# Redesigning an antibody Fv against a DNA polymerase beta domain protein

The target is a region of a DNA polymerase beta domain protein from Natranaerobiales.

Target sequence: MEVKKICEILSDYFSKEEKVACVYLFGSTVNDDVKKNNDIDVAILFEENCSSFNRFDKRLEYASKLEDIFQKEVDVVNLESCDLYFIRQVMLNNILVLEKNRDRRVSFEVKQRKLFFDMKHLYDRYYDQMLKRLERGEEDG

Starting Fv, with each chain numbered sequentially: VH: QVQLVESGGGVVQPGRSLRLSCAASGFPIRAVNTHWVRQTPDRGLEWVAIIQGTTGDKFYADSVKGRFTISRDNYKNTLYLQMNSLRAEDTAVYFCARRDDSLPFSHHLDYWGQGTLVTVSS VL: DIQMTQSPSTLSASVGDRVTITCRASQSIRHHLAWYQQKPGKAPKLLIYKRSNLQTGVPSRFSGSGSGTEFTLTISGLQPDDFVTYYCLQYNSGYTFGQGTKVEIK

Modelled complex:
């Protein structure tokens, strides 16, 4: 299935979801590295007024329903709950599938980028190795 | 290098309190989600709690909810577990843990401390 | 809540043997399964994530398979250091470990 079609299906599915602010496609599918059984990786930025418990339950519901639609393995992550450098990795290589709340998205992305580089100065060796991997694109399926 | 070192374990009576510490080095603790996991010989490994790095949101296993509190001190780069109203079944080795940032698209735990023993007995 | 049932609880084998350890989930966890190795007195060490992906530095004699509710860890050609305990972990909905499998020398 082509990436464009995946994005269309994701956009249609999430357009009805009130608590979803943004949807990103990330991972190997973004680079069209479809050699074998590529998983579909979806990151969700929820609205600020969504409780953490509701975000957790919805993530699982989304993954299950999307697997039924795509007939492929689908991972859904709550982007804001991920580790700082994982968020950075997603932000460096993604497709913005749906943007229902631009102010929320821009505020989140600016905050996360600033926080990432602030933290980098504290632990330069560790983050430097991670940044080199992100810049080169580590093969990990 | 990422390192996690637990401390504060010991022997306490049921109903008492104990605070565990996990000193982190090689990364800022507020940049990652950190967890407590405990282990007993008969029940094996059991996840206990998480504090999310950037948000500070906290979640607990049902078995400890209302009795245990996860927290951190970003200045000391230290994770804590405050354990109140301790019970015999809380006897375990307690580990702190985090995921490996070199593994994108993963939520499993890869970096673990060595653990600290908590014994709850009369 | 997702329950993880690991079998067998104990497994006797010899150096060079091929062994299989199974984890069964009470409901589908899709592909969100990890396998850990734990030596006595040490923290768990990640072997396999996403049911079949080998962690960096883990020997190729370890392999994982399965999907949905049933997953296996296979060790082809057991080495002396492999006679330790293994756990599965589901991370699809919360975190639930299997109860462990101790691999003992026959």
């Amino acid at each position: 299935m082509e990436v464009k079609k995946i994005c269309e299906i994701l956009s249609d599915y999430f357009s009805k979801e009130e608590k979803v602010a943004c949807v990103y496609l990330f991972g190997s599918t973004v680079n069209d590295d479809v050699k074998k059984n590529n998983d579909i990786d979806v990151a969700i930025l929820f609205e600020e007024n969504c409780s953490s418990f509701n975000r957790f339950d919805k993530r699982l519901e989304y993954a299950s329903k999307l697997e039924d639609i795509f007939q492929k393995e689908v991972d859904v992550v709550n982007l804001e709950s991920c580790d700082l450098y994982f968020i950075r990795q997603v932000m460096l290589n993604n497709i913005l599938v749906l943007e229902k709340n631009r102010d929320r998205r821009v505020s989140f992305e600016v905050k996360q980028r600033k926080l990432f580089f602030d933290m980098k100065h504290l632990y330069d060796r560790y983050y430097d190795q991670m940044l080199k991997r992100l810049e080169r694109g580590e093969e990990d399926g | 290098q990422v390192q996690l070192v637990e401390s504060g374990g010991g022997v306490v009576q049921p109903g008492r309190s104990l605070r565990l510490s996990c000193a982190a080095s090689g990364f800022p603790i507020r940049a990652v989600n950190t967890h407590w996991v405990r282990q007993t010989p008969d029940r094996g490994l059991e996840w206990v709690a998480i504090i999310q790095g950037t948000t500070g949101d906290k979640f607990y296993a049902d078995s400890v909810k209302g009795r245990f509190t996860i927290s951190r001190d970003n200045y000391k780069n230290t994770l804590y577990l405050q354990m109140n109203s301790l019970r015999a079944e809380d006897t375990a080795v307690y580990f702190c843990a985090r995921r490996d940032d070199s593994l994108p698209f993963s939520h499993h735990l890869d970096y673990w401390g060595q653990g600290t023993l908590v014994t709850v007995s009369s | 809540d997702i329950q993880m049932t690991q079998s067998p609880s104990t497994l006797s084998a010899s150096v060079g043997d091929r062994v299989t350890i199974t984890c069964r989930a009470s409901q589908s966890i899709r592909h969100h399964l990890a396998w850990y190795q734990q030596k006595p007195g040490k923290a768990p060490k990640l072997l396999i994530y996403k049911r079949s992906n080998l962690q960096t530095g883990v020997p190729s004699r370890f392999s994982g398979s399965g999907s949905g509710t049933e997953f296996t860890l296979t060790i082809s050609g057991l080495q002396p250091d492999d006679f330790v305990t293994y756990y599965c972990l589901q991370y699809n909905s919360g975190y639930t470990f299997g109860q462990g499998t101790k691999v003992e020398i026959k």

However believable they look, the structures and binding effects described here are computed and have not been measured.

## Heavy Q52N and light S93Y

Would a variant with heavy Q52N and light S93Y beat the starting design, our first reference, at binding the target? Probably not; it is predicted to fall far short.

In the reference, heavy Gln52 in CDR-H2 rests against target Ser81, and light Ser93 in CDR-L3 grazes target Phe56 and Leu60. The variant yields no reliable binding mode. Asparagine may be too short or tyrosine too bulky, but this step cannot separate them.

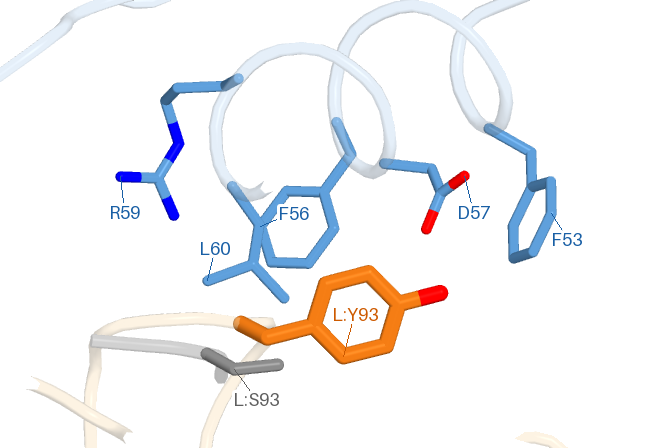
Light S93Y near target Phe56, Arg59 and Leu60, with the old side chain gray, the new one orange and the target's residues blue. Here and below, any dashes link polar atoms that lie close in one sampled model; a bond that most other predictions lack is treated as absent in the text.

## Heavy N33G and F59L

Which way do heavy N33G and F59L shift affinity? Downward; predicted affinity drops steeply.

Heavy Asn33 in CDR-H1 hydrogen-bonds to the backbone of target Ser81, while its own backbone bonds to target Asp83. Heavy Phe59 in CDR-H2 has no consistent contact. The variant cannot be placed with confidence. Losing the asparagine's amide and loosening the loop with glycine is the likelier cause, though leucine may contribute.

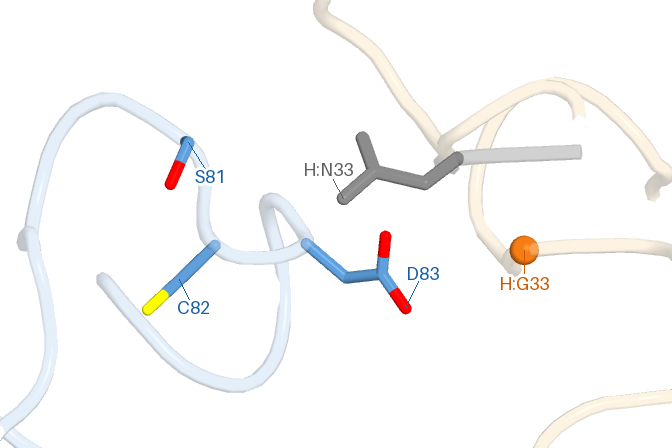
Heavy N33G beside target Ser81, Cys82 and Asp83.

## Heavy D100E

What does heavy D100E do to complex formation? It is predicted to disfavour it strongly.

Heavy Asp100 in CDR-H3 has no lasting hold on the target, yet lengthening it by one methylene leaves no trustworthy pose. The contacts do not explain this; perhaps the aspartate helps shape its loop.

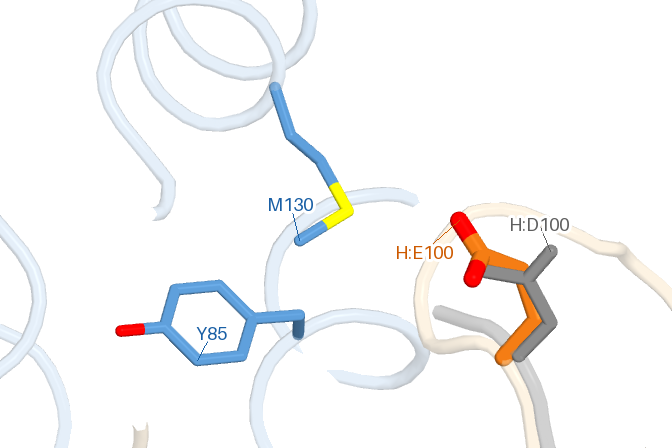
Heavy D100E with target Tyr85 and Met130.

## Heavy Q52E

Would heavy Q52E help or hurt the interaction? It is predicted to help, and this variant becomes the reference.

Heavy Glu52 keeps the glutamine's contact with target Ser81 and adds a hydrogen bond to it. A carboxylate is a strong acceptor with the same reach as the amide, which may explain the gain. It comes despite losses elsewhere, including the contact between heavy Arg99 and target Phe86.

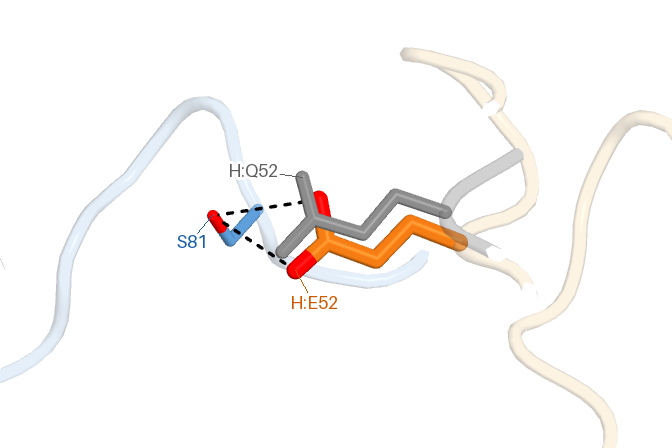
Heavy Q52E next to target Ser81.

## Heavy G26H

Any binding penalty from heavy G26H? None is predicted, and no bonus either, so the reference stays.

Heavy Gly26 in CDR-H1 only skims target Tyr123 and Tyr126. Histidine leans on that Tyr126 and hydrogen-bonds to it, but an added bond need not pay, perhaps because water serves these groups equally well.

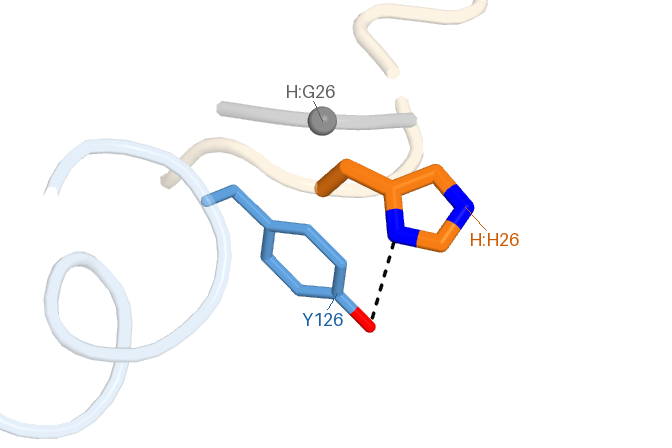
Heavy G26H beside target Tyr126.

## Heavy P28W and light G94F

Do heavy P28W and light G94F compromise recognition? No, predicted recognition is about the same, and neither swap is kept.

Heavy Pro28 in CDR-H1 lies against target Met119 and Tyr123; tryptophan keeps the methionine and trades the tyrosine for target Leu122. In CDR-L3, light Phe94 settles against target Phe56, which glycine hardly reached. Meanwhile heavy Glu52 loses its hydrogen bond to target Ser81, so gains and losses may cancel.

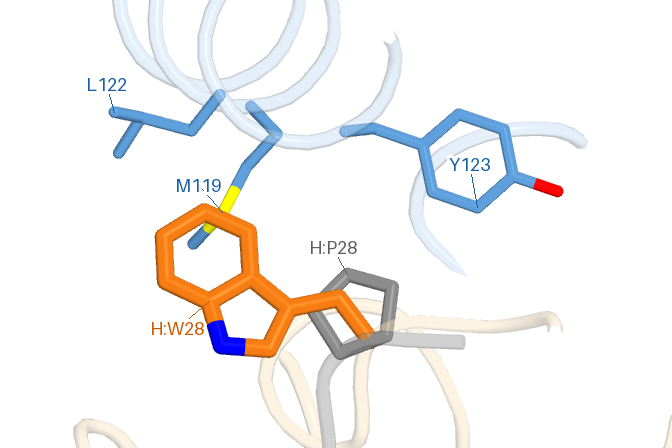
Heavy P28W among target Met119, Leu122 and Tyr123.

## Heavy G26R and T54A

If heavy G26R and T54A were built together, would they outdo the reference? Probably not; the pair is predicted to bind far worse.

Heavy Arg26 merely brushes target Tyr126 and Met130. In CDR-H2, heavy Thr54 hydrogen-bonds to the backbone of target Glu80 and touches target Leu84 and Leu115, whereas alanine makes only glancing contacts. Heavy Arg30 also loses target Leu115 and Met119. The missing hydroxyl is a plausible cause, but the new arginine cannot be cleared.

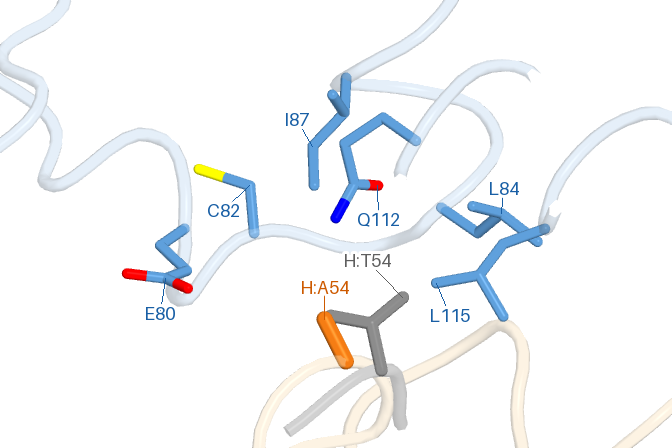
Heavy T54A with target Glu80, Leu84 and Leu115.

## Heavy D101V and L103I

In which direction do heavy D101V and L103I move affinity? Upward; predicted affinity rises, and both CDR-H3 swaps enter the reference.

Heavy Asp101 sits close to target Asp83, like charge against like. Valine removes that charge, nestles against target Tyr85 and makes a backbone hydrogen bond to target Gln89. Heavy position 103 stays out of regular contact as either residue.

The pose shifts, bringing heavy Val32 to target Tyr85 and heavy Arg99 back to target Phe86, while light Lys50 loses its salt bridge with target Asp39. Relief of repulsion is a reasonable explanation, although valine is never tested alone.

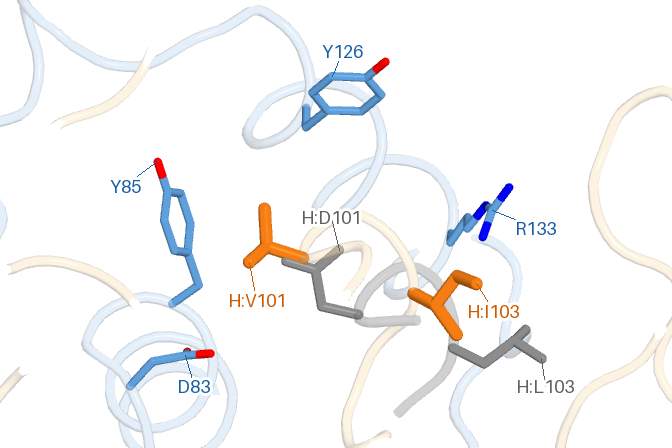
Heavy D101V and L103I with target Asp83, Tyr85, Tyr126 and Arg133.

## Heavy R30S

How does heavy R30S affect complex formation? It is predicted to leave it essentially unaffected, and the swap is set aside.

Heavy Arg30 in CDR-H1 touches target Leu115, and serine gives this up. Elsewhere, heavy Val101 gains target Tyr126, and heavy Pro104 gains target Met130 and Leu134. The arginine's contact seems dispensable, or else these additions offset it.

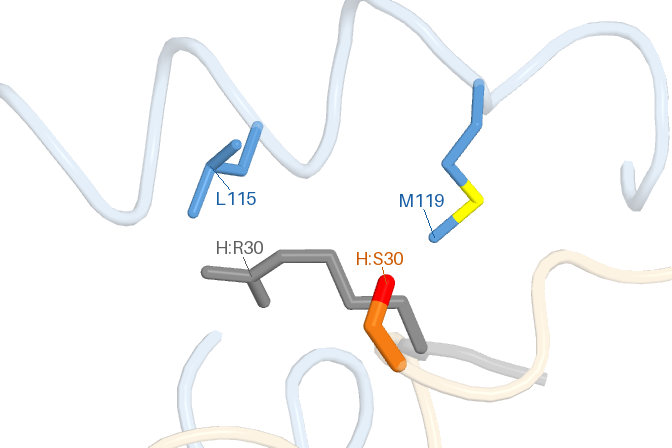
Heavy R30S near target Leu115 and Met119.

## Heavy R98L and F105I

Are heavy R98L and F105I a help or a hindrance? They are predicted to hurt, so the reference holds.

Both lie in CDR-H3. Heavy position 98 has no stable target contact before or after. Heavy Phe105, however, fits among target Phe26, Gly27, Phe86, Gln89 and Val90, while isoleucine reaches only target Phe26 and Asp41. The pose moves, and heavy His107 loses target Phe86. A broad ring probably fills this largely nonpolar site better, though losing heavy Arg98 could also disturb the loop.

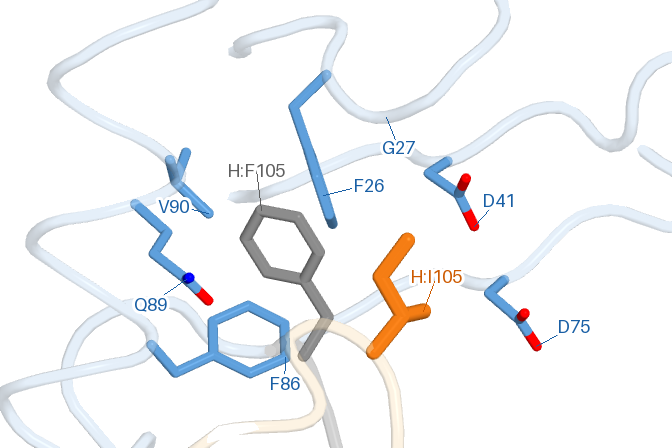
Heavy F105I with target Phe26, Gly27, Asp41, Phe86, Gln89 and Val90.

## Heavy G53A

Does heavy G53A carry a binding penalty? None; it is a predicted bonus, and the variant becomes the reference.

Heavy Gly53 in CDR-H2 makes no dependable contact, but alanine meets target Asp83. Heavy Thr54 also gains target Ile87, light His31 touches target Glu73, and light Lys50 recovers its salt bridge with target Asp39. The methyl group may fill a small gap and steady the loop.

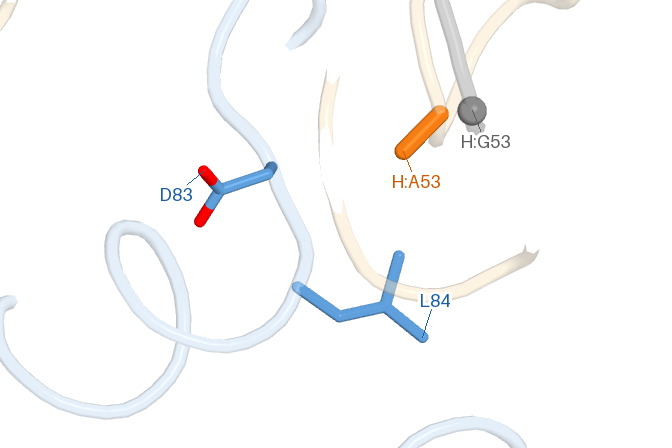
Heavy G53A beside target Asp83 and Leu84.

## Light H32Q

Is recognition compromised by light H32Q? No, it is predicted to be much the same, and histidine stays.

Light His32 in CDR-L1 hydrogen-bonds to target Asp75, and glutamine does likewise, suggesting that either donor will serve. Hydrogen bonds from heavy Asp57 to target Ser52 and from heavy Val101 to target Gln89 disappear without evident cost.

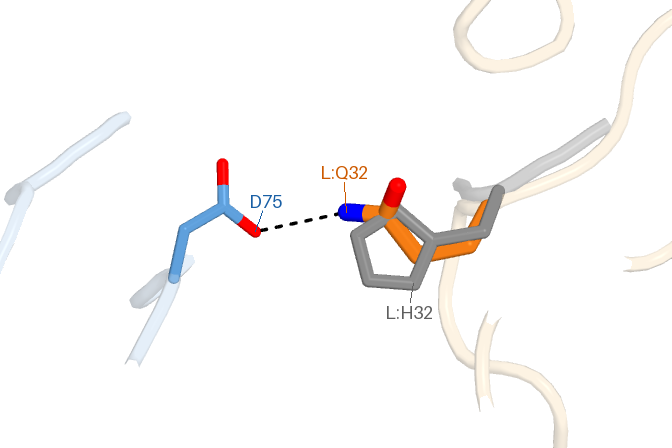
Light H32Q next to target Asp75.

## Heavy F27L and P104G

Would a variant with heavy F27L and P104G bind better than the reference? Probably not; they are predicted to be even, and the reference stands.

Heavy Phe27 in CDR-H1 grazes target Tyr123. Leucine instead contacts target Tyr85, but heavy Val32 loses that same tyrosine, so this looks like an exchange. In CDR-H3, heavy position 104 scarcely reaches target Gln89 as either proline or glycine.

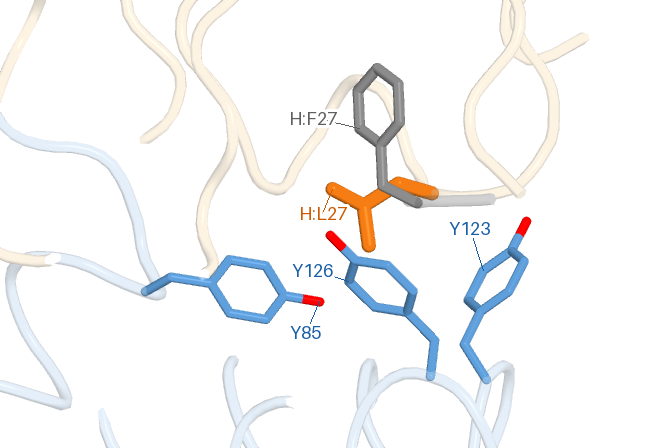
Heavy F27L among target Tyr85, Tyr123 and Tyr126.

## Heavy F105Y and H107E

Where do heavy F105Y and H107E take affinity? In neither direction; predicted affinity is roughly unchanged, and neither swap is adopted.

Heavy Tyr105 keeps all the phenylalanine's contacts and adds a hydrogen bond to the backbone of target Gln89. Heavy Glu107, also in CDR-H3, touches target Phe86 as histidine does, but brings negative charge near target Asp83. Light Arg30 and Lys50 lose their salt bridges to target Asp75 and Asp39, respectively. A useful hydroxyl may be masking an unhelpful charge, or both may be neutral.

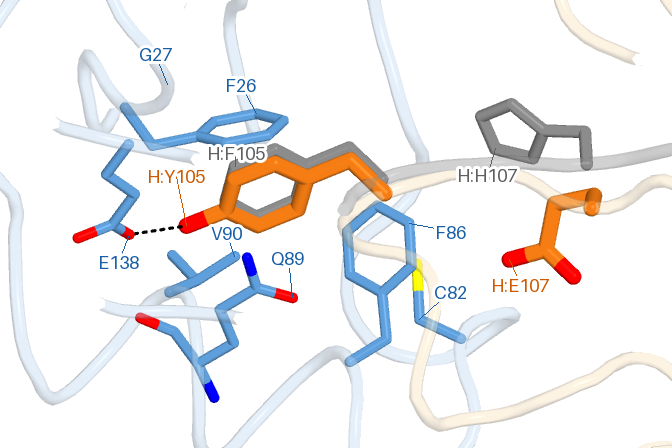
Heavy F105Y and H107E with target Phe26, Gly27, Phe86, Gln89 and Val90.

## Heavy T54S and light S93A

What do heavy T54S and light S93A mean for complex formation? It is predicted to be favoured, and both swaps are kept.

In the reference, heavy Thr54 touches target Glu80 and Ile87 and hydrogen-bonds to the backbone of target Cys82. Serine retains a hydroxyl but bonds to target Gln112 instead. Light Ala93 sits against target Phe56 and Leu60, which serine only skimmed, and a methyl group plausibly suits these greasy neighbours. Either swap, or both, could account for the gain.

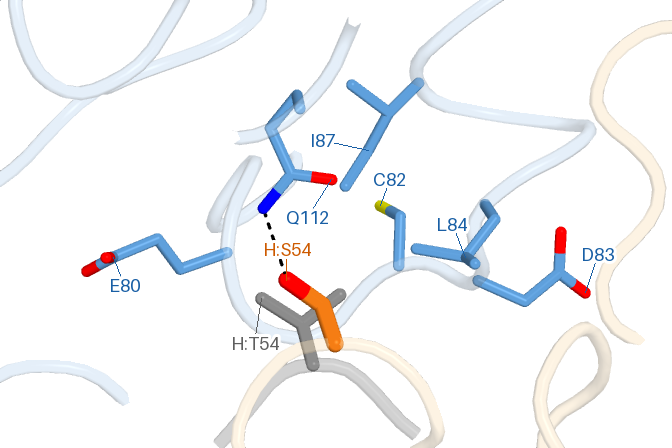
Heavy T54S with target Glu80, Cys82, Ile87 and Gln112.

## The resulting design

The best design carries heavy Q52E, G53A, T54S, D101V and L103I, plus light S93A. It is predicted to bind far better than the start, with a confidently modelled interface.

Its sequence: VH: QVQLVESGGGVVQPGRSLRLSCAASGFPIRAVNTHWVRQTPDRGLEWVAIIEASTGDKFYADSVKGRFTISRDNYKNTLYLQMNSLRAEDTAVYFCARRDVSIPFSHHLDYWGQGTLVTVSS VL: DIQMTQSPSTLSASVGDRVTITCRASQSIRHHLAWYQQKPGKAPKLLIYKRSNLQTGVPSRFSGSGSGTEFTLTISGLQPDDFVTYYCLQYNAGYTFGQGTKVEIK

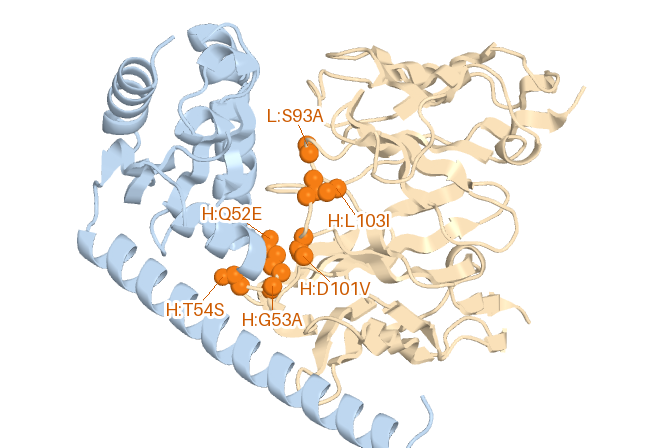
The whole final complex, with the target pale blue, the binder pale orange and side chains that differ from the start as orange spheres.

## What this target wants from a binder

The predictions favour an aromatic ring at heavy 105, in the site lined by target Phe26, Phe86 and Val90, and a small nonpolar residue at heavy 101 against target Tyr85.

Around the target stretch from Glu80 to Leu84, they favour glutamate at heavy 52 and alanine at heavy 53, the two gains seen in isolation, although the glutamate's hydrogen bond does not persist in the final model. Paired swaps also suggest keeping asparagine at heavy 33 and a hydroxyl at heavy 54. Heavy Arg99 supplies a salt bridge to target Asp83.

On the light chain, Arg30, Lys50 and Arg51 complement the acidic patch of target Asp39, Glu67, Glu73 and Asp75, though none of them was varied. The models accept histidine or glutamine as a donor at light 32 and lean toward alanine at light 93.

They argue against glutamate at heavy 100 and, less directly, against an acid at heavy 101, isoleucine at heavy 105 and tyrosine at light 93. Larger side chains at heavy 26, heavy 28 and light 94 bring no predicted gain in the variants tried, even when they add contacts.